# Varying a minibinder against a HicB-like antitoxin

A single tryptophan sits among alanines on one helix of the target, a HicB-like antitoxin domain-containing protein from Clostridia. The binding site spans this helix and neighbouring strands and loops, and includes many acidic residues.

Target sequence: MERKSLDYYLSLKYPFKIEVLSENDGGGFFITYPDLPGCMSDGKTLEEAIAMGEDAKKAWIKARYENNMEIPEPFSSEERFNGRITLRTPKSLHKELVKAADEEGTSLNQYIIYLLSKGLKENRKYI

Starting 65-residue minibinder: STEADRKFEAEVVRLLEEAQVTKKVARSYKEEAKKLTTPRERKSLLKILRAFVKRNKKALARKAQ

Folding the sequences together gives this model.
Amino acid sequence: MERKSLDYYLSLKYPFKIEVLSENDGGGFFITYPDLPGCMSDGKTLEEAIAMGEDAKKAWIKARYENNMEIPEPFSSEERFNGRITLRTPKSLHKELVKAADEEGTSLNQYIIYLLSKGLKENRKYI
Amino acid sequence: STEADRKFEAEVVRLLEEAQVTKKVARSYKEEAKKLTTPRERKSLLKILRAFVKRNKKALARKAQ
């Protein structure tokens, strides 16, 4: 099998996560890429964090490529189940989820994934 | 816990300082460095940090003109 090119990986759409930083961390926005372990950056604004994240993503991919290391593709980007879910929540639920995630020391996304996984297991229990 | 570990971690710190990254990014990459155990992983991280240094040097060169 022929190895895919660097440009192939640079063209892929990798999801990212944004975390709002506390004042103890200097404020602003911290960006990470779930499919690219250790790929991260930040910015004082959301727009800056995303731009700096794109630079970090390119550096991460290029470094792995040049070292002949595996570069994971975005989860299910070409699959029927790409792992992407659009949620519309009431403002009050959104606020509660943010608070609960903070109390658990996790990101909002990680906390939501936890709740969904737990709920699926409980539903299977009744079937 | 070895001389190689100490040299790797020192190089990470040096590159982060040279790149003039933010405190949060520097702290996060130092924590990431502690998780890496293989030479290939470490080499990959160092290439990323060297790319940040190169970006900073280009920005400084444009400012000086």

Nothing here is measured; all structures and binding effects are computational predictions. Target residues are identified as such, and all others belong to the binder.

## Step 1. Position 55

Aspartate goes in place of Arg55, which reaches from helix 3 to touch target Met52 and form a salt bridge with target Asp55. Predicted affinity decreases, so the start is retained. No reliable pose emerges, but repulsion between the two aspartates is plausible.

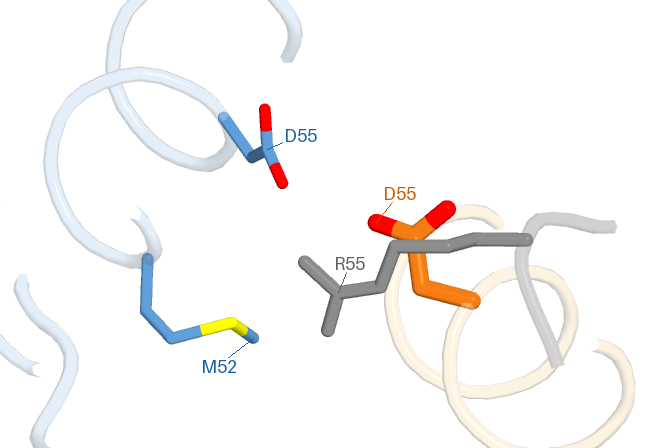
Aspartate (orange) in place of Arg55 (gray), with target Met52 and Asp55 (blue). Here and below, any dashes link polar atoms that lie close in one sampled model; the text goes by what most predictions agree on, which may be fewer bonds.

## Step 2. Position 29

On helix 2, Tyr29 lies against target Met40 and hydrogen-bonds to its backbone. Tryptophan in place of Tyr29 is predicted to weaken binding and is dropped. The pose is uncertain; the larger ring may fail to reproduce the hydroxyl's bond.

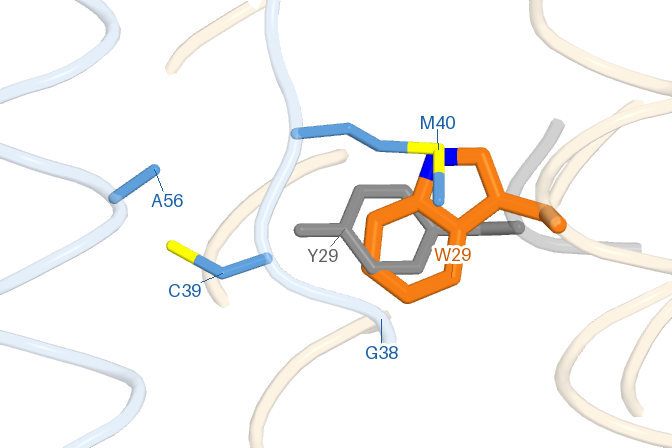
Tryptophan in place of Tyr29, with target Gly38, Met40 and Ala56.

## Step 3. Position 44

Alanine goes in place of Ser44, a helix 3 residue grazing target Ala63, Arg64, Asn67 and Met69. Predicted affinity increases, making this the best design so far. Ala44 settles against target Ala63, whose methyl group probably suits a nonpolar neighbour.

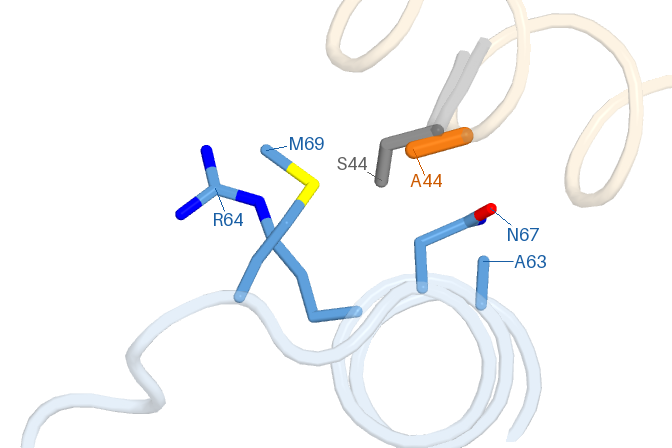
Alanine in place of Ser44, with target Ala63, Arg64, Asn67 and Met69.

## Step 4. Position 32

Glu32 on helix 2 rests against target Gly38. With alanine in its place, the design is predicted to bind worse, so glutamate stays. Ala32 seems too short to hold a contact, and Arg55 loses its salt bridge too.

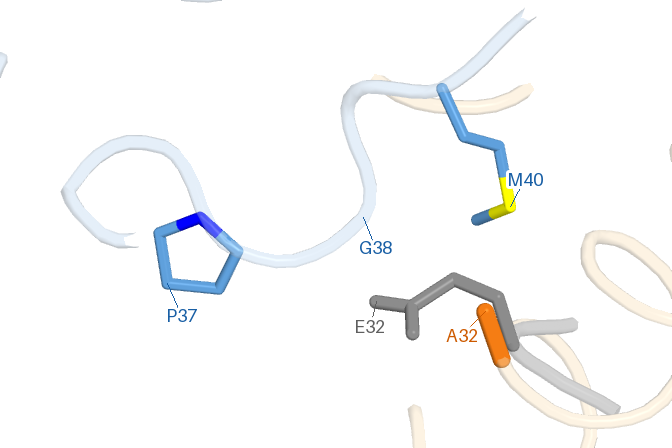
Alanine in place of Glu32, with target Pro37, Gly38 and Met40.

## Step 5. Position 47

Glutamate goes in place of Lys47, which touches target Ala63 from helix 3 and pairs with target Glu66. The change is predicted to strengthen binding and is kept. Glu47 hydrogen-bonds to target Asn67, while Arg55 trades its salt bridge for a hydrogen bond to target Ser41. These bonds may outweigh the like charge of target Glu66 nearby.

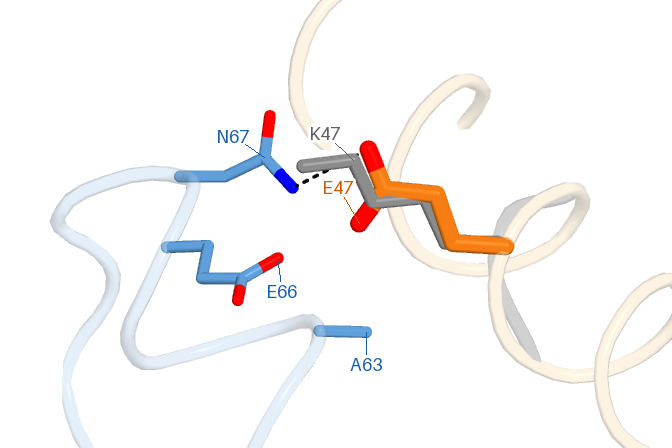
Glutamate in place of Lys47, with target Ala63, Glu66 and Asn67.

## Step 6. Position 52

Phe52 on helix 3 contacts target Ala56. Glutamate in its place leaves predicted affinity about level and is not adopted. Glu52 only brushes target Met40 and Ser41. Arg55 gains contact with target Ala56, but it and Tyr29 each lose a hydrogen bond. The contacts do not explain this tolerance.

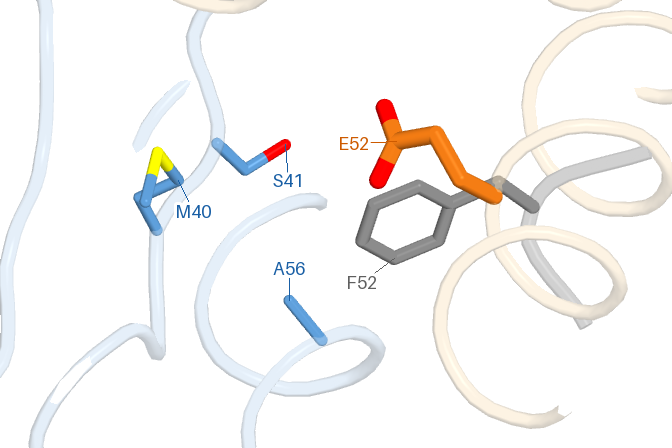
Glutamate in place of Phe52, with target Met40, Ser41 and Ala56.

## Step 7. Positions 22, 40 and 55

This step puts histidine in place of Thr22, glutamine in place of Arg40 and phenylalanine in place of Arg55. Loop residue Thr22 hydrogen-bonds to target Asp42, Arg40 on helix 3 touches target Asn67 and Met69, and Arg55 hydrogen-bonds to target Ser41 and Met52.

Predicted affinity decreases, and none is kept. His22 and Gln40 find backbone hydrogen bonds, but Phe55 merely rests on target Asp55, and Arg27 loses its salt bridge to target Asp25. Lost polar contacts may matter, though no single change can be blamed.

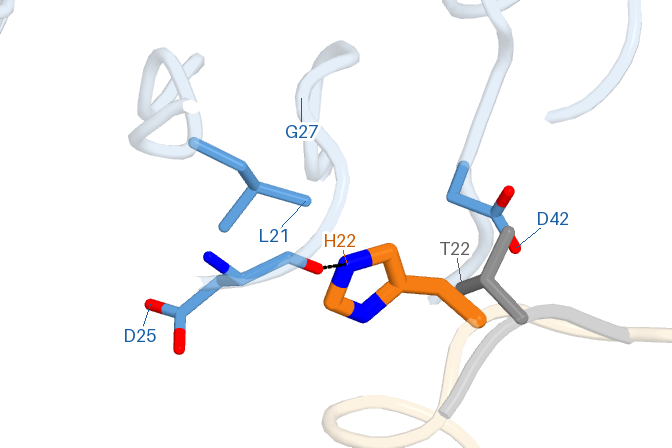
Histidine in place of Thr22, with target Leu21, Asp25 and Asp42.

## Step 8. Position 44

Leucine goes in place of Ala44, which sits against target Ala63. The variant is predicted to bind far worse, so alanine remains. Leu44 touches more of the target, yet Glu41, Lys43 and Ile48 each lose a contact. Its bulk probably props the helices apart.

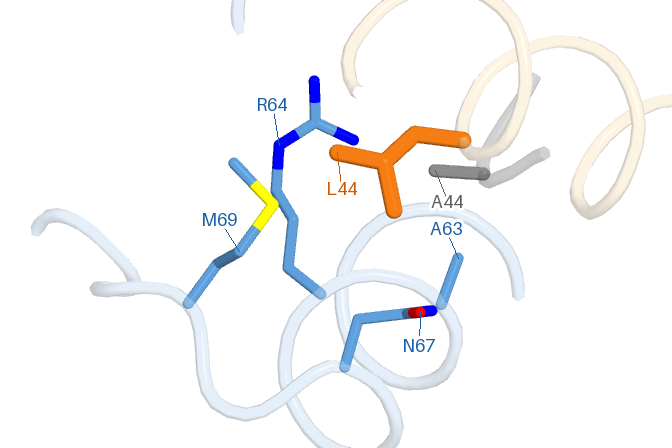
Leucine in place of Ala44, with target Ala63, Arg64, Asn67 and Met69.

## Step 9. Position 55

Arg55 hydrogen-bonds to target Ser41 and the backbone of target Met52. Glycine in its place is predicted to weaken binding and is set aside. Gly55 holds no lasting contact, so the missing side chain is the likely cause; glycine may also loosen the helix.

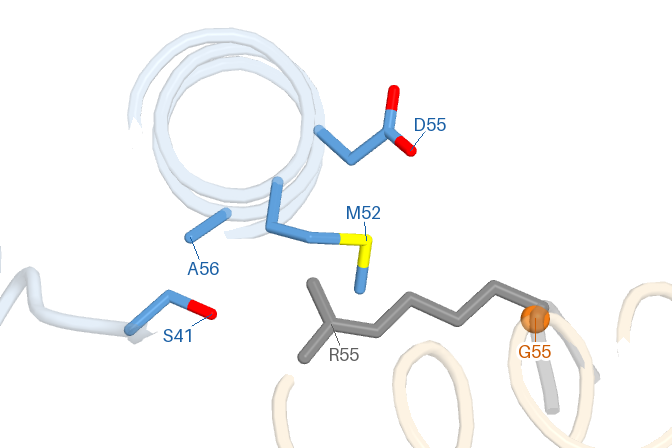
Glycine in place of Arg55, with target Ser41, Met52 and Asp55.

## Step 10. Position 41

Leucine goes in place of Glu41, a helix 3 neighbour of target Met69. Predicted affinity decreases, and glutamate stays. Leu41 still meets that methionine, but Ile48 loses target Ala63, suggesting that the branched side chain shifts the helix's fit.

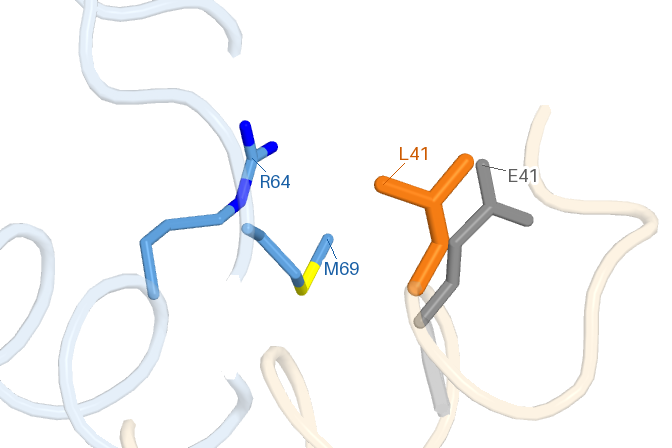
Leucine in place of Glu41, with target Arg64 and Met69.

## Step 11. Position 40

Arg40 lies along target Asn67 and Met69. With aspartate in its place, the design is predicted to bind worse and is dropped. Asp40 scarcely reaches target Met69, perhaps because it is short; aspartate is also generally a poor helix former.

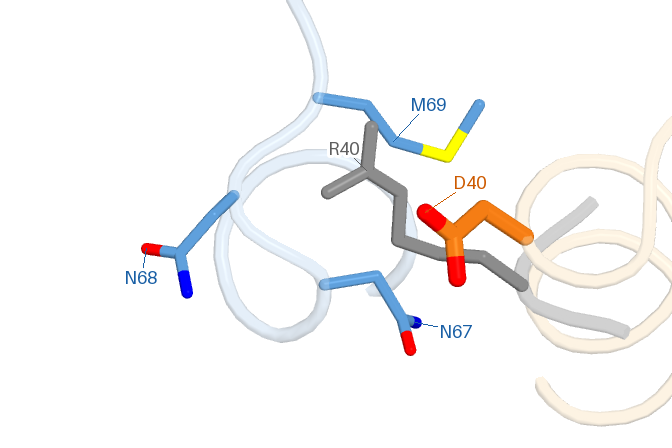
Aspartate in place of Arg40, with target Asn67, Asn68 and Met69.

## Step 12. Positions 21, 23 and 63

The changes are alanine in place of Val21, proline in place of Lys23 and arginine in place of Lys63. Lys23 grazes target Asn24 from the start of helix 2; Val21 in the loop and Lys63 on helix 3 have no stable contacts.

Predicted affinity increases, and all three carry forward. Pro23 meets target Asp25, Arg63 touches target Lys44 and forms a salt bridge with target Glu48, and Ala21 remains free. The added bridge or a stiffer helix start could help, but their effects are not separated.

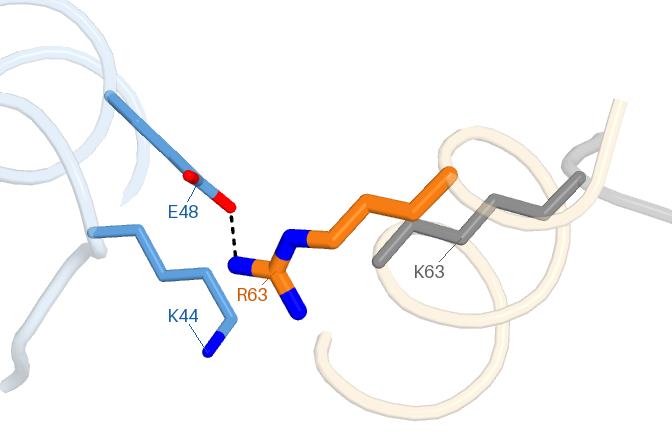
Arginine in place of Lys63, with target Lys44 and Glu48 and the old binder overlaid on the new pose.

## Step 13. Positions 40, 48 and 55

Helix 3 takes histidine in place of Arg40, leucine in place of Ile48 and phenylalanine in place of Arg55. The old residues contact, respectively, target Asn67 through Met69, target Trp60 and Ala63, and target Met52, Asp55 and Ala56.

The set is predicted to weaken binding and is discarded. Leu48 retains target Trp60 and Phe55 retains target Met52, but His40 makes only glancing contact. Losing both arginines' backbone hydrogen bonds may contribute, though no change is isolated.

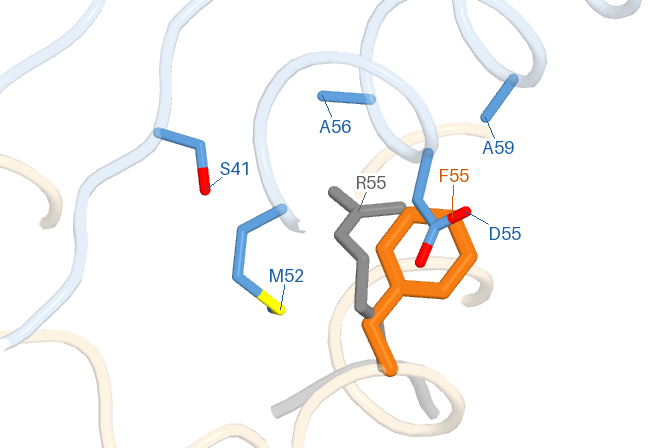
Phenylalanine in place of Arg55, with target Met52, Asp55 and Ala59.

## Step 14. Position 24

Methionine goes in place of Lys24, which lies against target Leu21 and Phe30 from helix 2. Predicted affinity is essentially unchanged, so lysine stays. Met24 keeps both contacts and adds a backbone hydrogen bond with target Asp25. A long aliphatic chain seems to matter more here than charge.

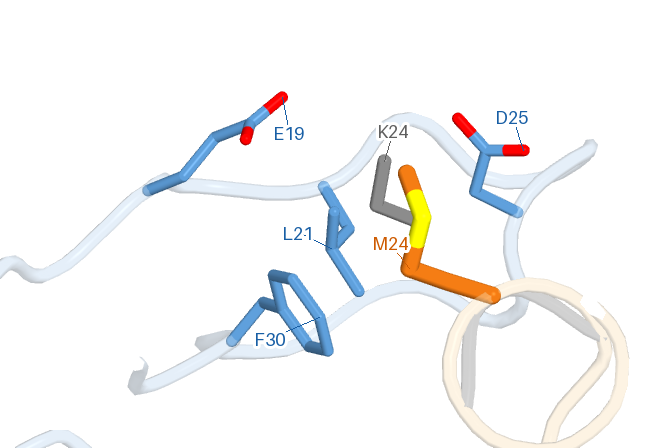
Methionine in place of Lys24, with target Leu21, Asp25 and Phe30.

## Step 15. Positions 29, 56 and 63

This step puts leucine in place of Tyr29, tyrosine in place of Asn56 and tryptophan in place of Arg63. Tyr29 bonds to the backbone of target Met40, Asn56 on helix 3 skims target Met52, and Arg63 pairs with target Glu48.

Predicted affinity decreases sharply, and none is retained. Leu29 touches target Met40 without the hydrogen bond, and neither new aromatic holds a contact. The lost bond and salt bridge are plausible causes, in unknown proportions.

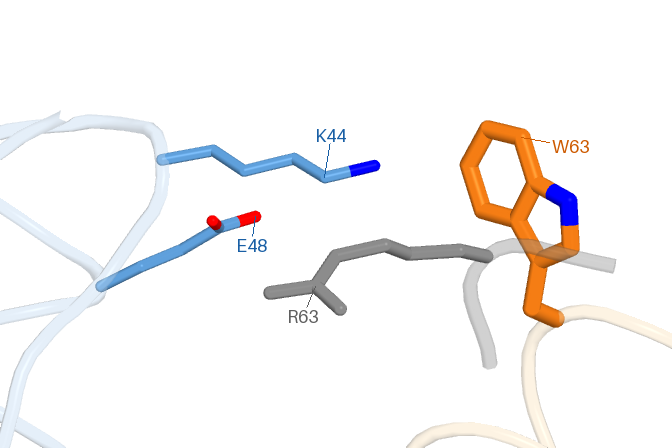
Tryptophan in place of Arg63, with target Lys44 and Glu48.

## Step 16. Position 22

Isoleucine goes in place of Thr22, which hydrogen-bonds to target Asp42. The variant is predicted to bind better and becomes the best design so far. Ile22 simply leans on that aspartate, while Lys24 gains a backbone hydrogen bond with target Asp25 and Arg55 regains its bonds to the side chains of target Ser41 and Asp55. The benefit may come from reseating the interface.

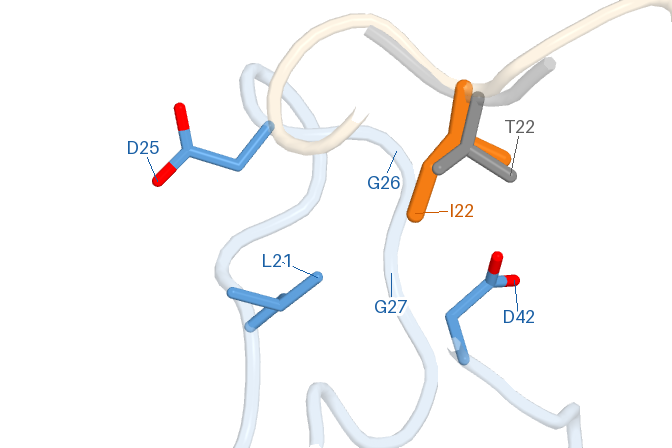
Isoleucine in place of Thr22, with target Leu21, Asp25 and Asp42.

## Step 17. Position 25

Val25 on helix 2 fits against target Phe30 and Asp42. Tyrosine in its place is predicted to weaken binding, so valine remains. Tyr25 covers target Phe30, Met40 and Ser41, but Tyr29 loses its hydrogen bond and Arg55 both polar links. The ring probably crowds its neighbours.

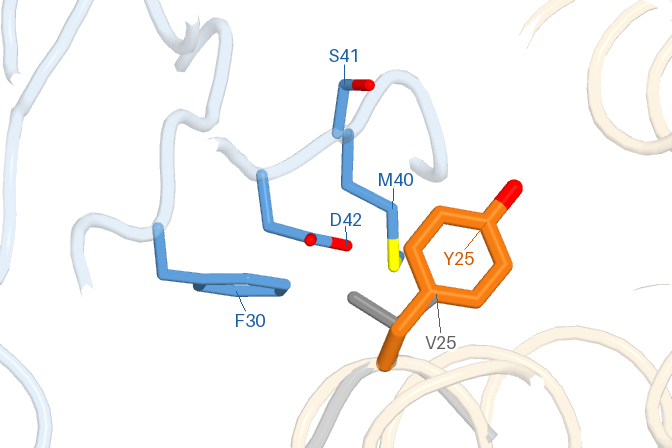
Tyrosine in place of Val25, with target Phe30, Met40, Ser41 and Asp42.

## Step 18. Positions 25, 29 and 41

The changes are glutamate in place of Val25, phenylalanine in place of Tyr29 and alanine in place of Glu41. Val25 touches target Phe30 and Asp42, Tyr29 bonds to target Met40, and Glu41 meets target Met69.

The design is predicted to bind much worse and is dropped. It docks differently, with Glu25 pairing with target Arg64, Phe29 on target Gly38 and Ala41 against target Phe30 and Asp42. An acid beside target Asp42 and the missing hydroxyl could each disfavor the original pose.

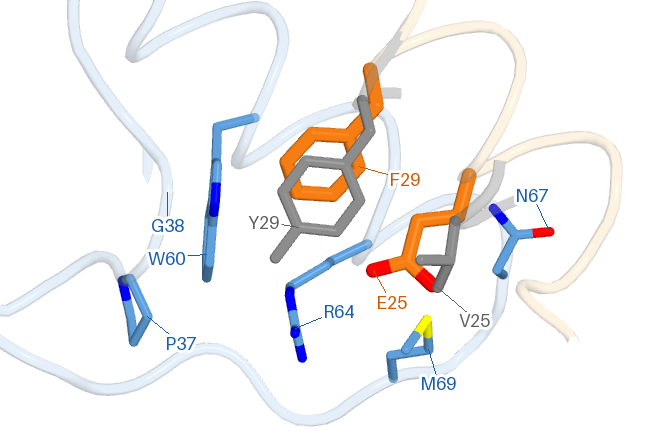
Glutamate in place of Val25 and phenylalanine in place of Tyr29, with target Gly38, Arg64 and Met69 and the old binder overlaid on the new pose.

## Step 19. Position 40

Glutamate goes in place of Arg40, which touches target Asn67 and Met69 and bonds to the backbone of target Asn68. Predicted binding holds about steady, and arginine stays. Glu40 makes only faint contact, much as Asp40 does, so contacts do not explain their different outcomes. Glutamate's greater length or helix preference might.

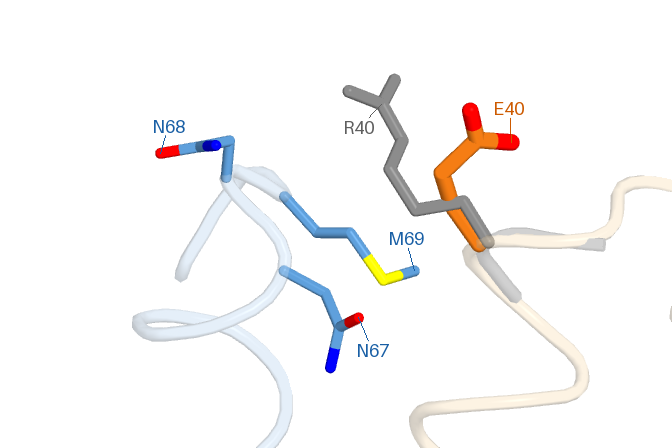
Glutamate in place of Arg40, with target Asn67, Asn68 and Met69.

## The final design

The overall best comes from step 16 and carries Ala21, Ile22, Pro23, Ala44, Glu47 and Arg63. It is predicted to bind far better than the start, with a confidently modelled interface.

Final sequence: STEADRKFEAEVVRLLEEAQAIPKVARSYKEEAKKLTTPRERKALLEILRAFVKRNKKALARRAQ

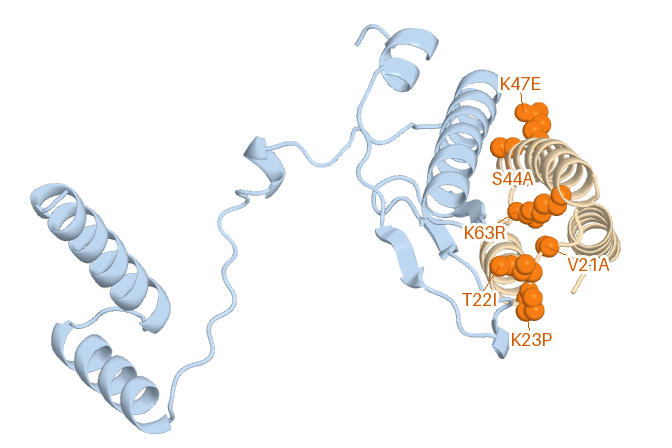
The final complex, with the target pale blue, the binder pale orange and side chains that differ from the start as orange spheres.

## What this target wants

Along the target's strands, the predictions favor isoleucine at binder position 22, a long chain at 24, compact valine at 25 and tyrosine at 29, bonding to the backbone of target Met40. Glutamate is preferred to alanine at 32, and Arg27 pairs with target Asp25, though it is never varied.

On helix 3, they favor glutamate at 41 and 47, small alanine at 44, and arginine at 55 facing target Ser41 and Asp55. Ile48 covers target Trp60. Arg63, reaching target Glu48, is supported only together with Ala21 and Pro23. Positions 40 and 52 tolerate glutamate.

The predictions argue against extra bulk at 25, 29 or 44, aspartate at 40, leucine at 41 and giving up Arg55. A larger side chain that gains contacts can cost its neighbours theirs.